The site on this HIRAN domain-containing protein from Sphingobacteriaceae poses a problem of mixed chemistry. Nonpolar side chains, which shed water when covered, lie among charged and polar groups that give it up only at a cost. A binder, here a helical miniprotein of 72 residues, has to present a single surface to both. All structures and changes in binding described here come from computation, not measurement.

Target sequence: MGGGGGKKYSRVHKPYTSPLREEPQVKTGSLFNEDDDCAKINFIDILQNVNSQEISSIHIGEILRVILSNSNRGTTVTVVNNEGNICGYLISPEAIKLIECLQKKVQYCAKVLRILDRTITVQIFKRN

Starting binder: GLEREMREQFERAEDAEELHDAMVEFLNRLVREYRAARARGGEESRRRRRRIERLLRRFKRRYRARLRELQQ

Here is the predicted structure of the unmutated complex.
């Protein structure tokens, strides 16, 4: 409870050293409404195969949508803007779990954190 | 194995579309293997899943490097 501020600084991930938990065999999300593994998905990644035309329309802080795209070759995790235009793809180990949750109709956001030299870095997290 | 097969497909790709298709195929094969490993459980399951994660990280780096070459 550092400082007694009213903020729930992170029952989320970073101070995983949950101050009240001393039993490591249980998940530390002691404040779990998050027994759902899909709610725990929160990671930073670089968009792949970004369309250079879309870069000019994307801004830091913008919230993009995360969807599944299907083709004859398989399923991908695709990041789209509000108009439905593809901004890029997520190809990472975390996306493996994300595919499963998207198939369960869980919704996710991709918040644009950084744009540098046509590289777009996003944070992926569950949308409420 | 799978890593050699992936490298050969990436090298054979003549444009970005072919490369993207190859990456999608391999991603979906890795997803299937990951799910199968997860279903088995135990320490071997965790070891296999970590190996798949490392392989995907290598795939990602190779994919980006190859895409850069094709887009020159």
């Amino acid at each position: 409870m550092g400082g007694g501020g009213g903020k729930k600084y992170s029952r989320v991930h970073k101070p995983y050293t949950s101050p009240l938990r001393e039993e490591p065999q249980v998940k530390t999300g002691s404040l779990f409404n998050e027994d759902d593994d899909c709610a725990k998905i929160n990671f930073i990644d670089i968009l792949q195969n970004v369309n250079s035309q879309e870069i000019s329309s994307i801004h830091i802080g913008e919230i993009l949508r995360v969807i599944l795209s299907n083709s004859n070759r398989g399923t991908t995790v695709t990041v789209v803007n509000n108009e439905g235009n593809i901004c890029g793809y997520l190809i990472s180990p975390e996306a493996i779990k994300l595919i499963e949750c998207l198939q369960k109709k869980v919704q996710y956001c991709a918040k644009v954190l950084r744009i540098l030299d046509r590289t777009i870095t996003v944070q992926i997290f569950k949308r409420n | 194995g799978l890593e050699r097969e992936m490298r050969e497909q990436f090298e054979r790709a003549e444009d970005a579309e072919e490369l993207h298709d190859a990456m999608v195929e391999f991603l979906n094969r890795l997803v299937r293997e990951y799910r199968a490993a997860r279903a088995r459980g135990g320490e071997e399951s965790r070891r296999r899943r970590r190996r798949i994660e490392r392989l995907l990280r290598r795939f990602k780096r190779r994919y980006r490097a190859r895409l850069r070459e094709l887009q020159q």

The binder's second and third helices face a patch formed by the target's Ile91, Pro93 and Ile96, with the target's Asp45, Arg73 and Glu100 around it. Each mutant carries one substitution in the binder and is compared with the reference, the best design up to that point.

With Y34H, predicted binding improves over the starting design. Tyr34, in the second helix, rests against the target's Ile96, and the smaller histidine ring does the same. The only new feature is a like-charge approach of binder Arg38 to target Lys97, so the contacts do not explain the gain. This mutant becomes the reference.

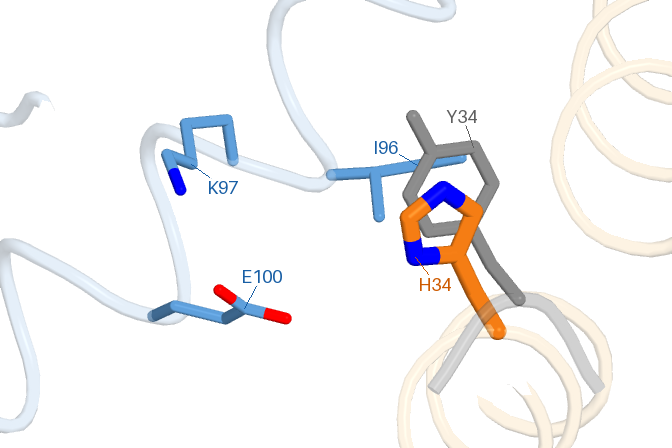
Y34H beside the target's Ile96, Lys97 and Glu100, with the old side chain in gray, the new one in orange and target residues in blue. In every panel, a dashed line is a polar contact in that particular model; the text counts only contacts that most of the models share.

For the L27F mutant, we would expect stronger binding than for the reference. Leu27, in the second helix, only grazes the target's Thr75 and Ile99, whereas phenylalanine lies against Ile91, Ala95 and Ile99. The larger ring probably fills nonpolar space that leucine leaves open. Elsewhere, binder His20 meets target Asn49, and binder Glu25 and Arg57 form salt bridges with target Arg73 and Glu94, respectively. Phe27 is carried forward.

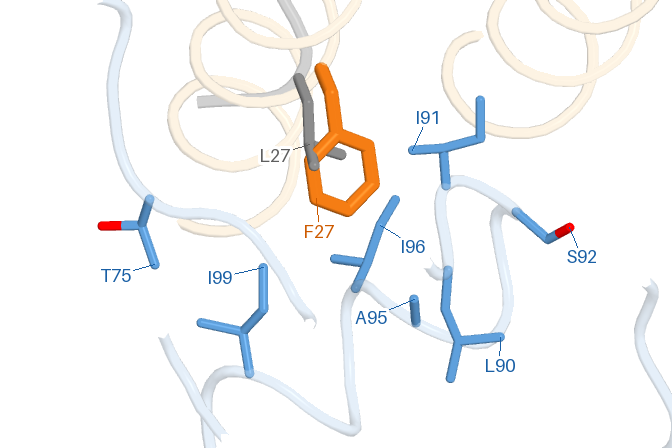
L27F with the target's Thr75, Ile91, Ala95 and Ile99.

R38P is likely to be neutral for binding. Arg38, late in the second helix, pairs with the target's Glu100 but also sits near the positive Lys97; proline makes no lasting contact. Losing an attraction together with a repulsion may leave little net change. The reference keeps arginine.

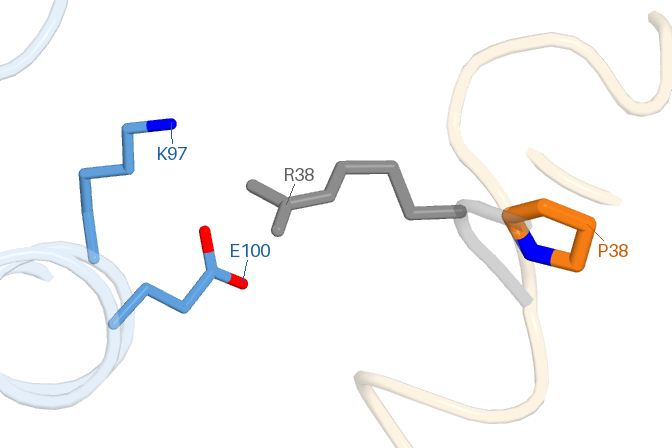
R38P with the target's Lys97 and Glu100.

With K60H, predicted binding deteriorates sharply. Lys60, in the third helix, forms a salt bridge with the target's Asp45, touches Gln48 and hydrogen-bonds to Ser92. Histidine merely leans on Ile91 and Ser92. Shorter and mostly uncharged, it appears unable to replace an ammonium group on a long, flexible chain. Lysine stays.

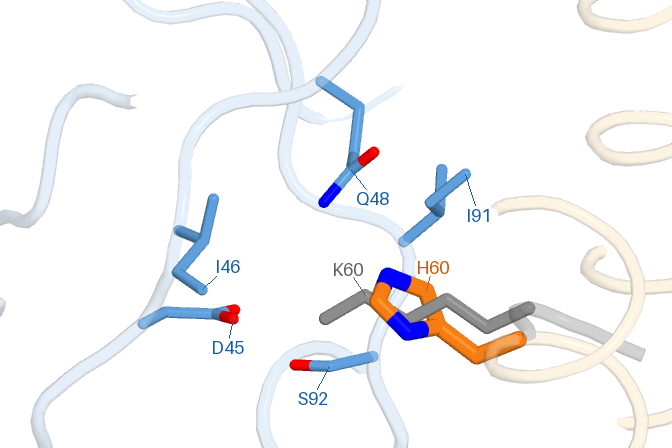
K60H with the target's Asp45, Gln48, Ile91 and Ser92.

The F27H mutant is expected to bind far more weakly than the reference. Of phenylalanine's partners on the target, histidine retains Ile91 but gives up Ala95 and Ile99, and binder Lys60 loses its hold on target Gln48 and Ser92. Taken with the leucine result, this suggests that the position needs both bulk and nonpolar character, which a small polar ring cannot supply. Phe27 remains.

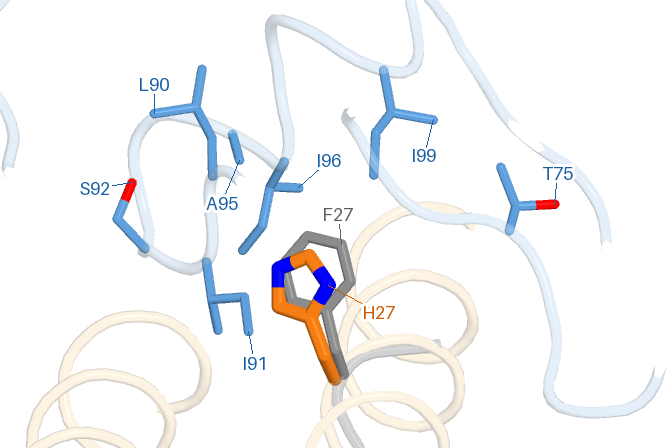
F27H with the target's Ile91, Ala95 and Ile99.

R57F probably has little effect on binding. Arg57, in the third helix, lies against the target's Pro93 and pairs with Glu94, while phenylalanine only brushes Pro93. The salt bridge seems dispensable, perhaps because water competes well for these charges. The reference is unchanged.

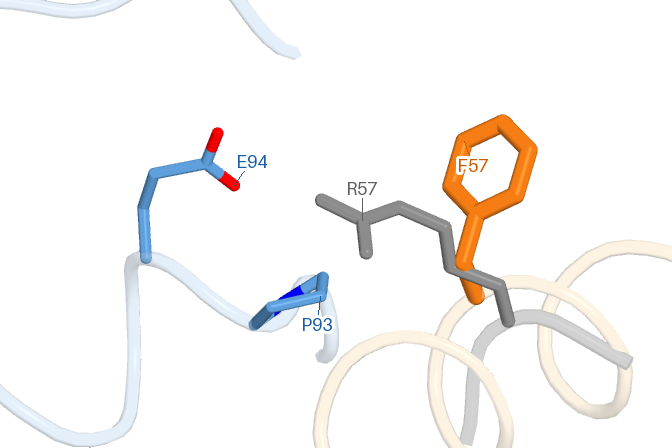
R57F with the target's Pro93 and Glu94.

On making N28Q, predicted binding declines. Asn28, in the second helix, fits against the target's Gly74 and Thr75 and hydrogen-bonds to the Thr75 backbone. Glutamine, one methylene longer, touches Arg73, Gly74 and Thr76 but loses that bond. Binder Asp21 and Val24 also lose packing, although binder Arg32 gains a hydrogen bond to the backbone of target Arg73. A backbone partner has little freedom to move, which may explain why the amide's reach matters. Asparagine is retained.

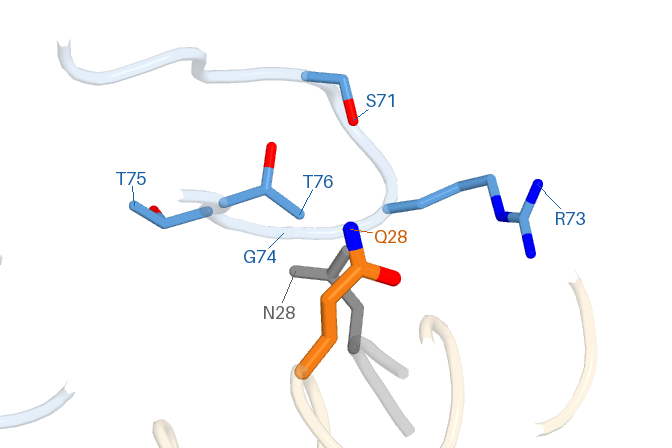
N28Q with the target's Arg73, Gly74, Thr75 and Thr76.

For H20M, we would expect binding on par with the reference. His20, in the second helix, hydrogen-bonds to the target's Asn49 and lies against both Asn49 and Tyr89. Methionine keeps only the Tyr89 contact, so an uncharged side chain beside that ring may be sufficient. The substitution is not adopted.

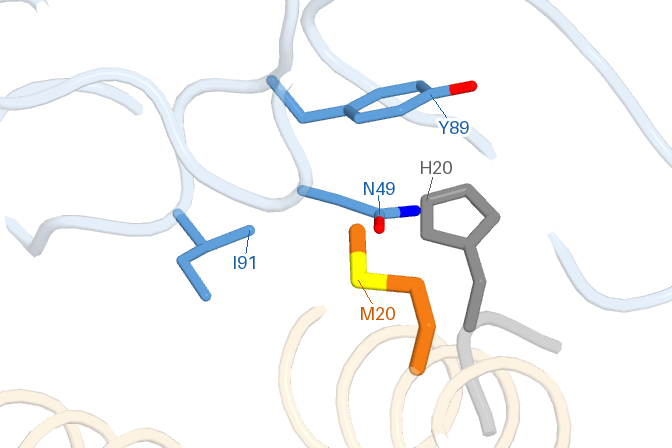
H20M with the target's Asn49 and Tyr89.

L56M is likely to benefit binding. Leu56, in the third helix, covers the target's Ser92, Pro93 and Ile96; methionine covers Pro93 and Ile96, and the bridge from binder Glu25 to target Arg73 disappears. An unbranched, flexible chain may settle more comfortably on this nonpolar surface, but the contacts themselves show no gain. Met56 joins the reference.

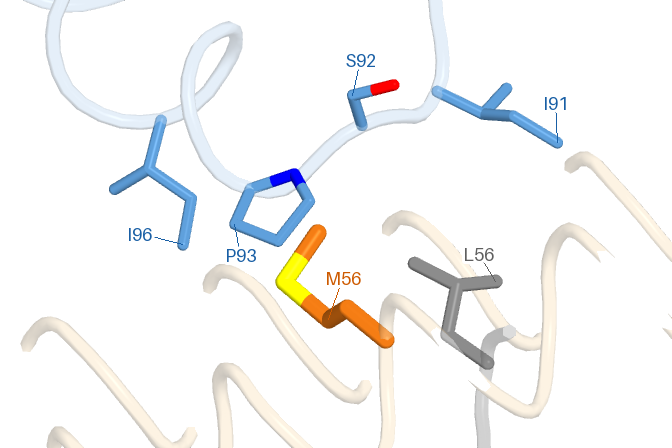
L56M with the target's Ser92, Pro93 and Ile96.

With H20E, predicted binding falls steeply. Glutamate stays against the target's Tyr89 and gains a salt bridge with Arg73, while histidine's hydrogen bond to Asn49 is lost. Methionine lacked that bond too without penalty, so the charge is the likelier cause. A carboxylate is costly to strip of water, and binder Asp21 already pairs with the same arginine. His20 stays.

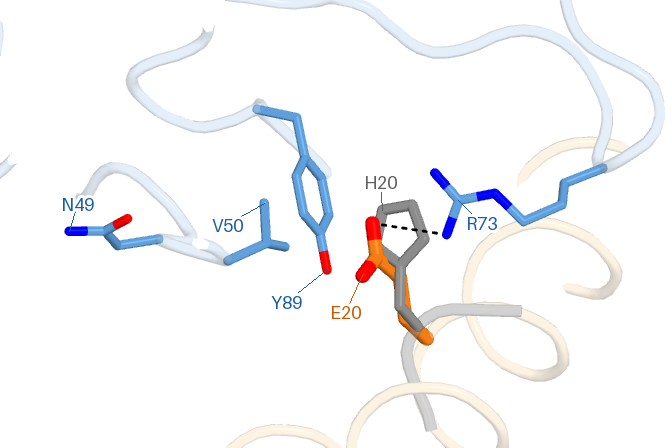
H20E with the target's Asn49, Arg73 and Tyr89.

The E53D mutant should, by prediction, bind much more weakly than the reference. Glutamate and aspartate both touch the target's Pro93 from the third helix. Farther along that helix, however, Lys60 loses target Ile91 and its hydrogen bond to Ser92, and Arg64 leaves target Gln48, while binder Phe27 and Val31 gain contact with target Ile96. Aspartate is shorter and a poorer helix former, and may alter how the helix sits. Glutamate is kept.

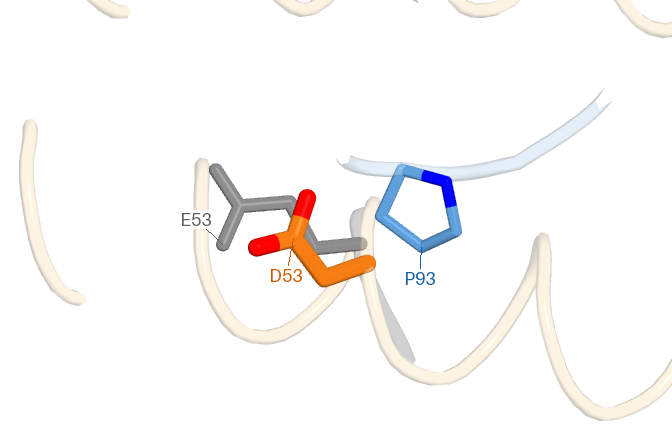
E53D with the target's Pro93.

R64Q is likely to leave binding much as it is. Arg64, in the third helix, rests against the target's Gln48. Glutamine preserves the contact and adds a hydrogen bond, which may simply replace one made with water. The reference retains arginine.

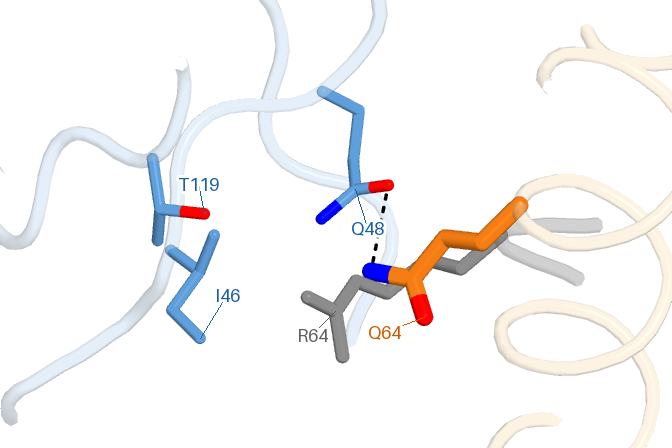
R64Q with the target's Ile46, Gln48 and Thr119.

With R54A, predicted binding worsens. Neither arginine nor alanine makes a persistent target contact from this position in the third helix. Elsewhere, binder Lys60 again loses target Ile91 and the Ser92 hydrogen bond, despite new contacts from binder His20, Val31 and Arg38. The effect is presumably indirect, and the contacts do not reveal how it arises. Arg54 remains.

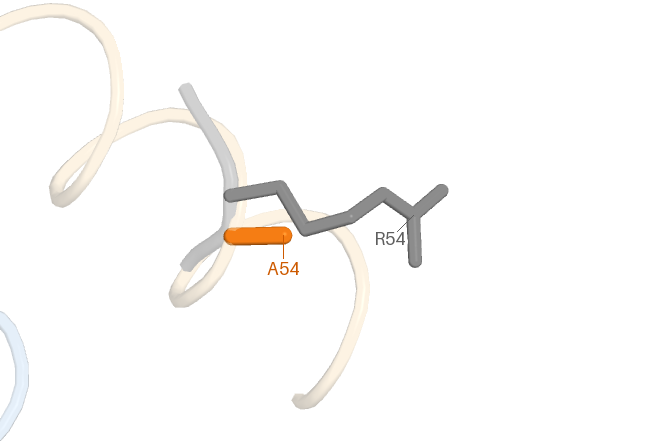
R54A, with no target residue close enough to be drawn.

For Q71R, we would expect tighter binding than for the reference. Gln71, near the binder's C terminus, has no stable partner on the target. Arginine hydrogen-bonds to the target's Asn49, and binder Leu67 comes to rest against the same residue. The longer side chain plausibly extends the interface by tethering the end of the third helix to this loop. Arg71 is carried forward.

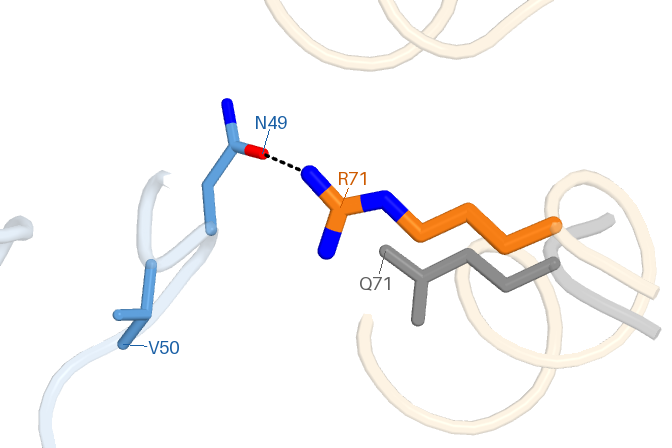
Q71R with the target's Asn49 and Val50.

R57K is predicted to be neutral. Lysine keeps arginine's contact with the target's Pro93 but not the salt bridge with Glu94, and binder Arg71 gains a hydrogen bond to the backbone of target Val50. As with phenylalanine, the bridge appears to contribute little. The reference stands.

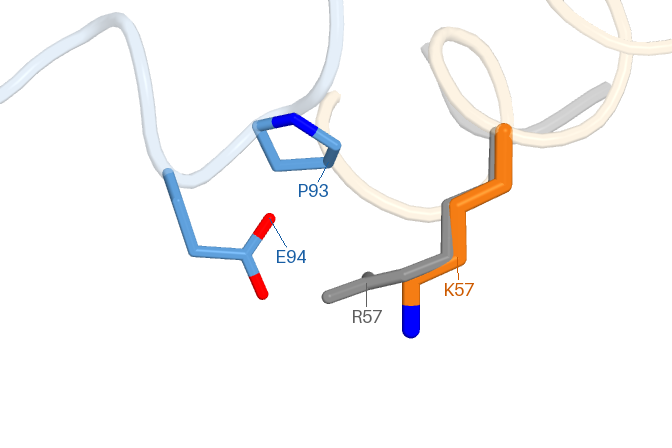
R57K with the target's Pro93 and Glu94.

When K60H is made in the reference that now includes Met56 and Arg71, predicted binding again deteriorates sharply. Histidine touches the target's Ile91, Ser92 and Pro93 but forfeits the Asp45 salt bridge, the Gln48 contact and the Ser92 hydrogen bond. Binder Val24 also parts from target Arg73 and Gly74. The same result in two backgrounds suggests that packing does not substitute for lysine's polar interactions. Lys60 is retained.

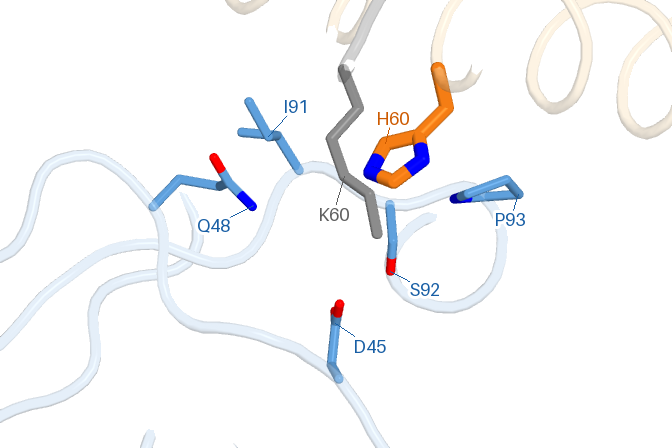
K60H with the target's Asp45, Gln48, Ile91, Ser92 and Pro93.

The best design overall combines Y34H, L27F, L56M and Q71R. It is predicted to bind far better than the starting design, and its interface is modelled with confidence.

Final binder: GLEREMREQFERAEDAEELHDAMVEFFNRLVREHRAARARGGEESRRRRRRIERLMRRFKRRYRARLRELRQ

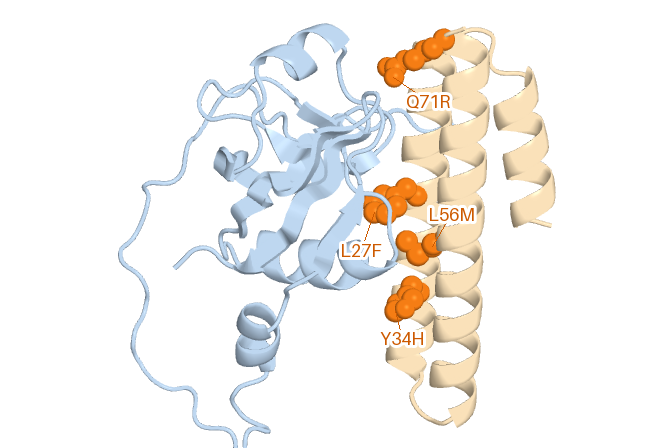
The final complex, with the target in pale blue, the binder in pale orange and side chains that differ from the start as orange spheres.

For this target, the predictions favor a nonpolar center held by well-placed polar groups. Binder position 27 is best served by a large hydrophobic ring against the target's Ile91, Ala95 and Ile99, and position 56 by methionine over Pro93 and Ile96. Histidine is preferred to tyrosine at position 34, for unclear reasons. Around this center, the favored residues are Lys60, reaching the target's Asp45 and Ser92; Asn28, bonding to the Thr75 backbone; and Arg71, reaching Asn49.

Binder positions 38, 57 and 64 tolerate the replacements tried, as does position 20 with methionine. The predictions argue against histidine at 27 or 60, glutamate at 20, a longer amide at 28, a shorter acid at 53 and alanine at 54, even though that residue has no lasting target contact. Salt bridges need to be judged individually, since here one can be lost with little predicted effect and another gained in a mutant expected to bind far worse.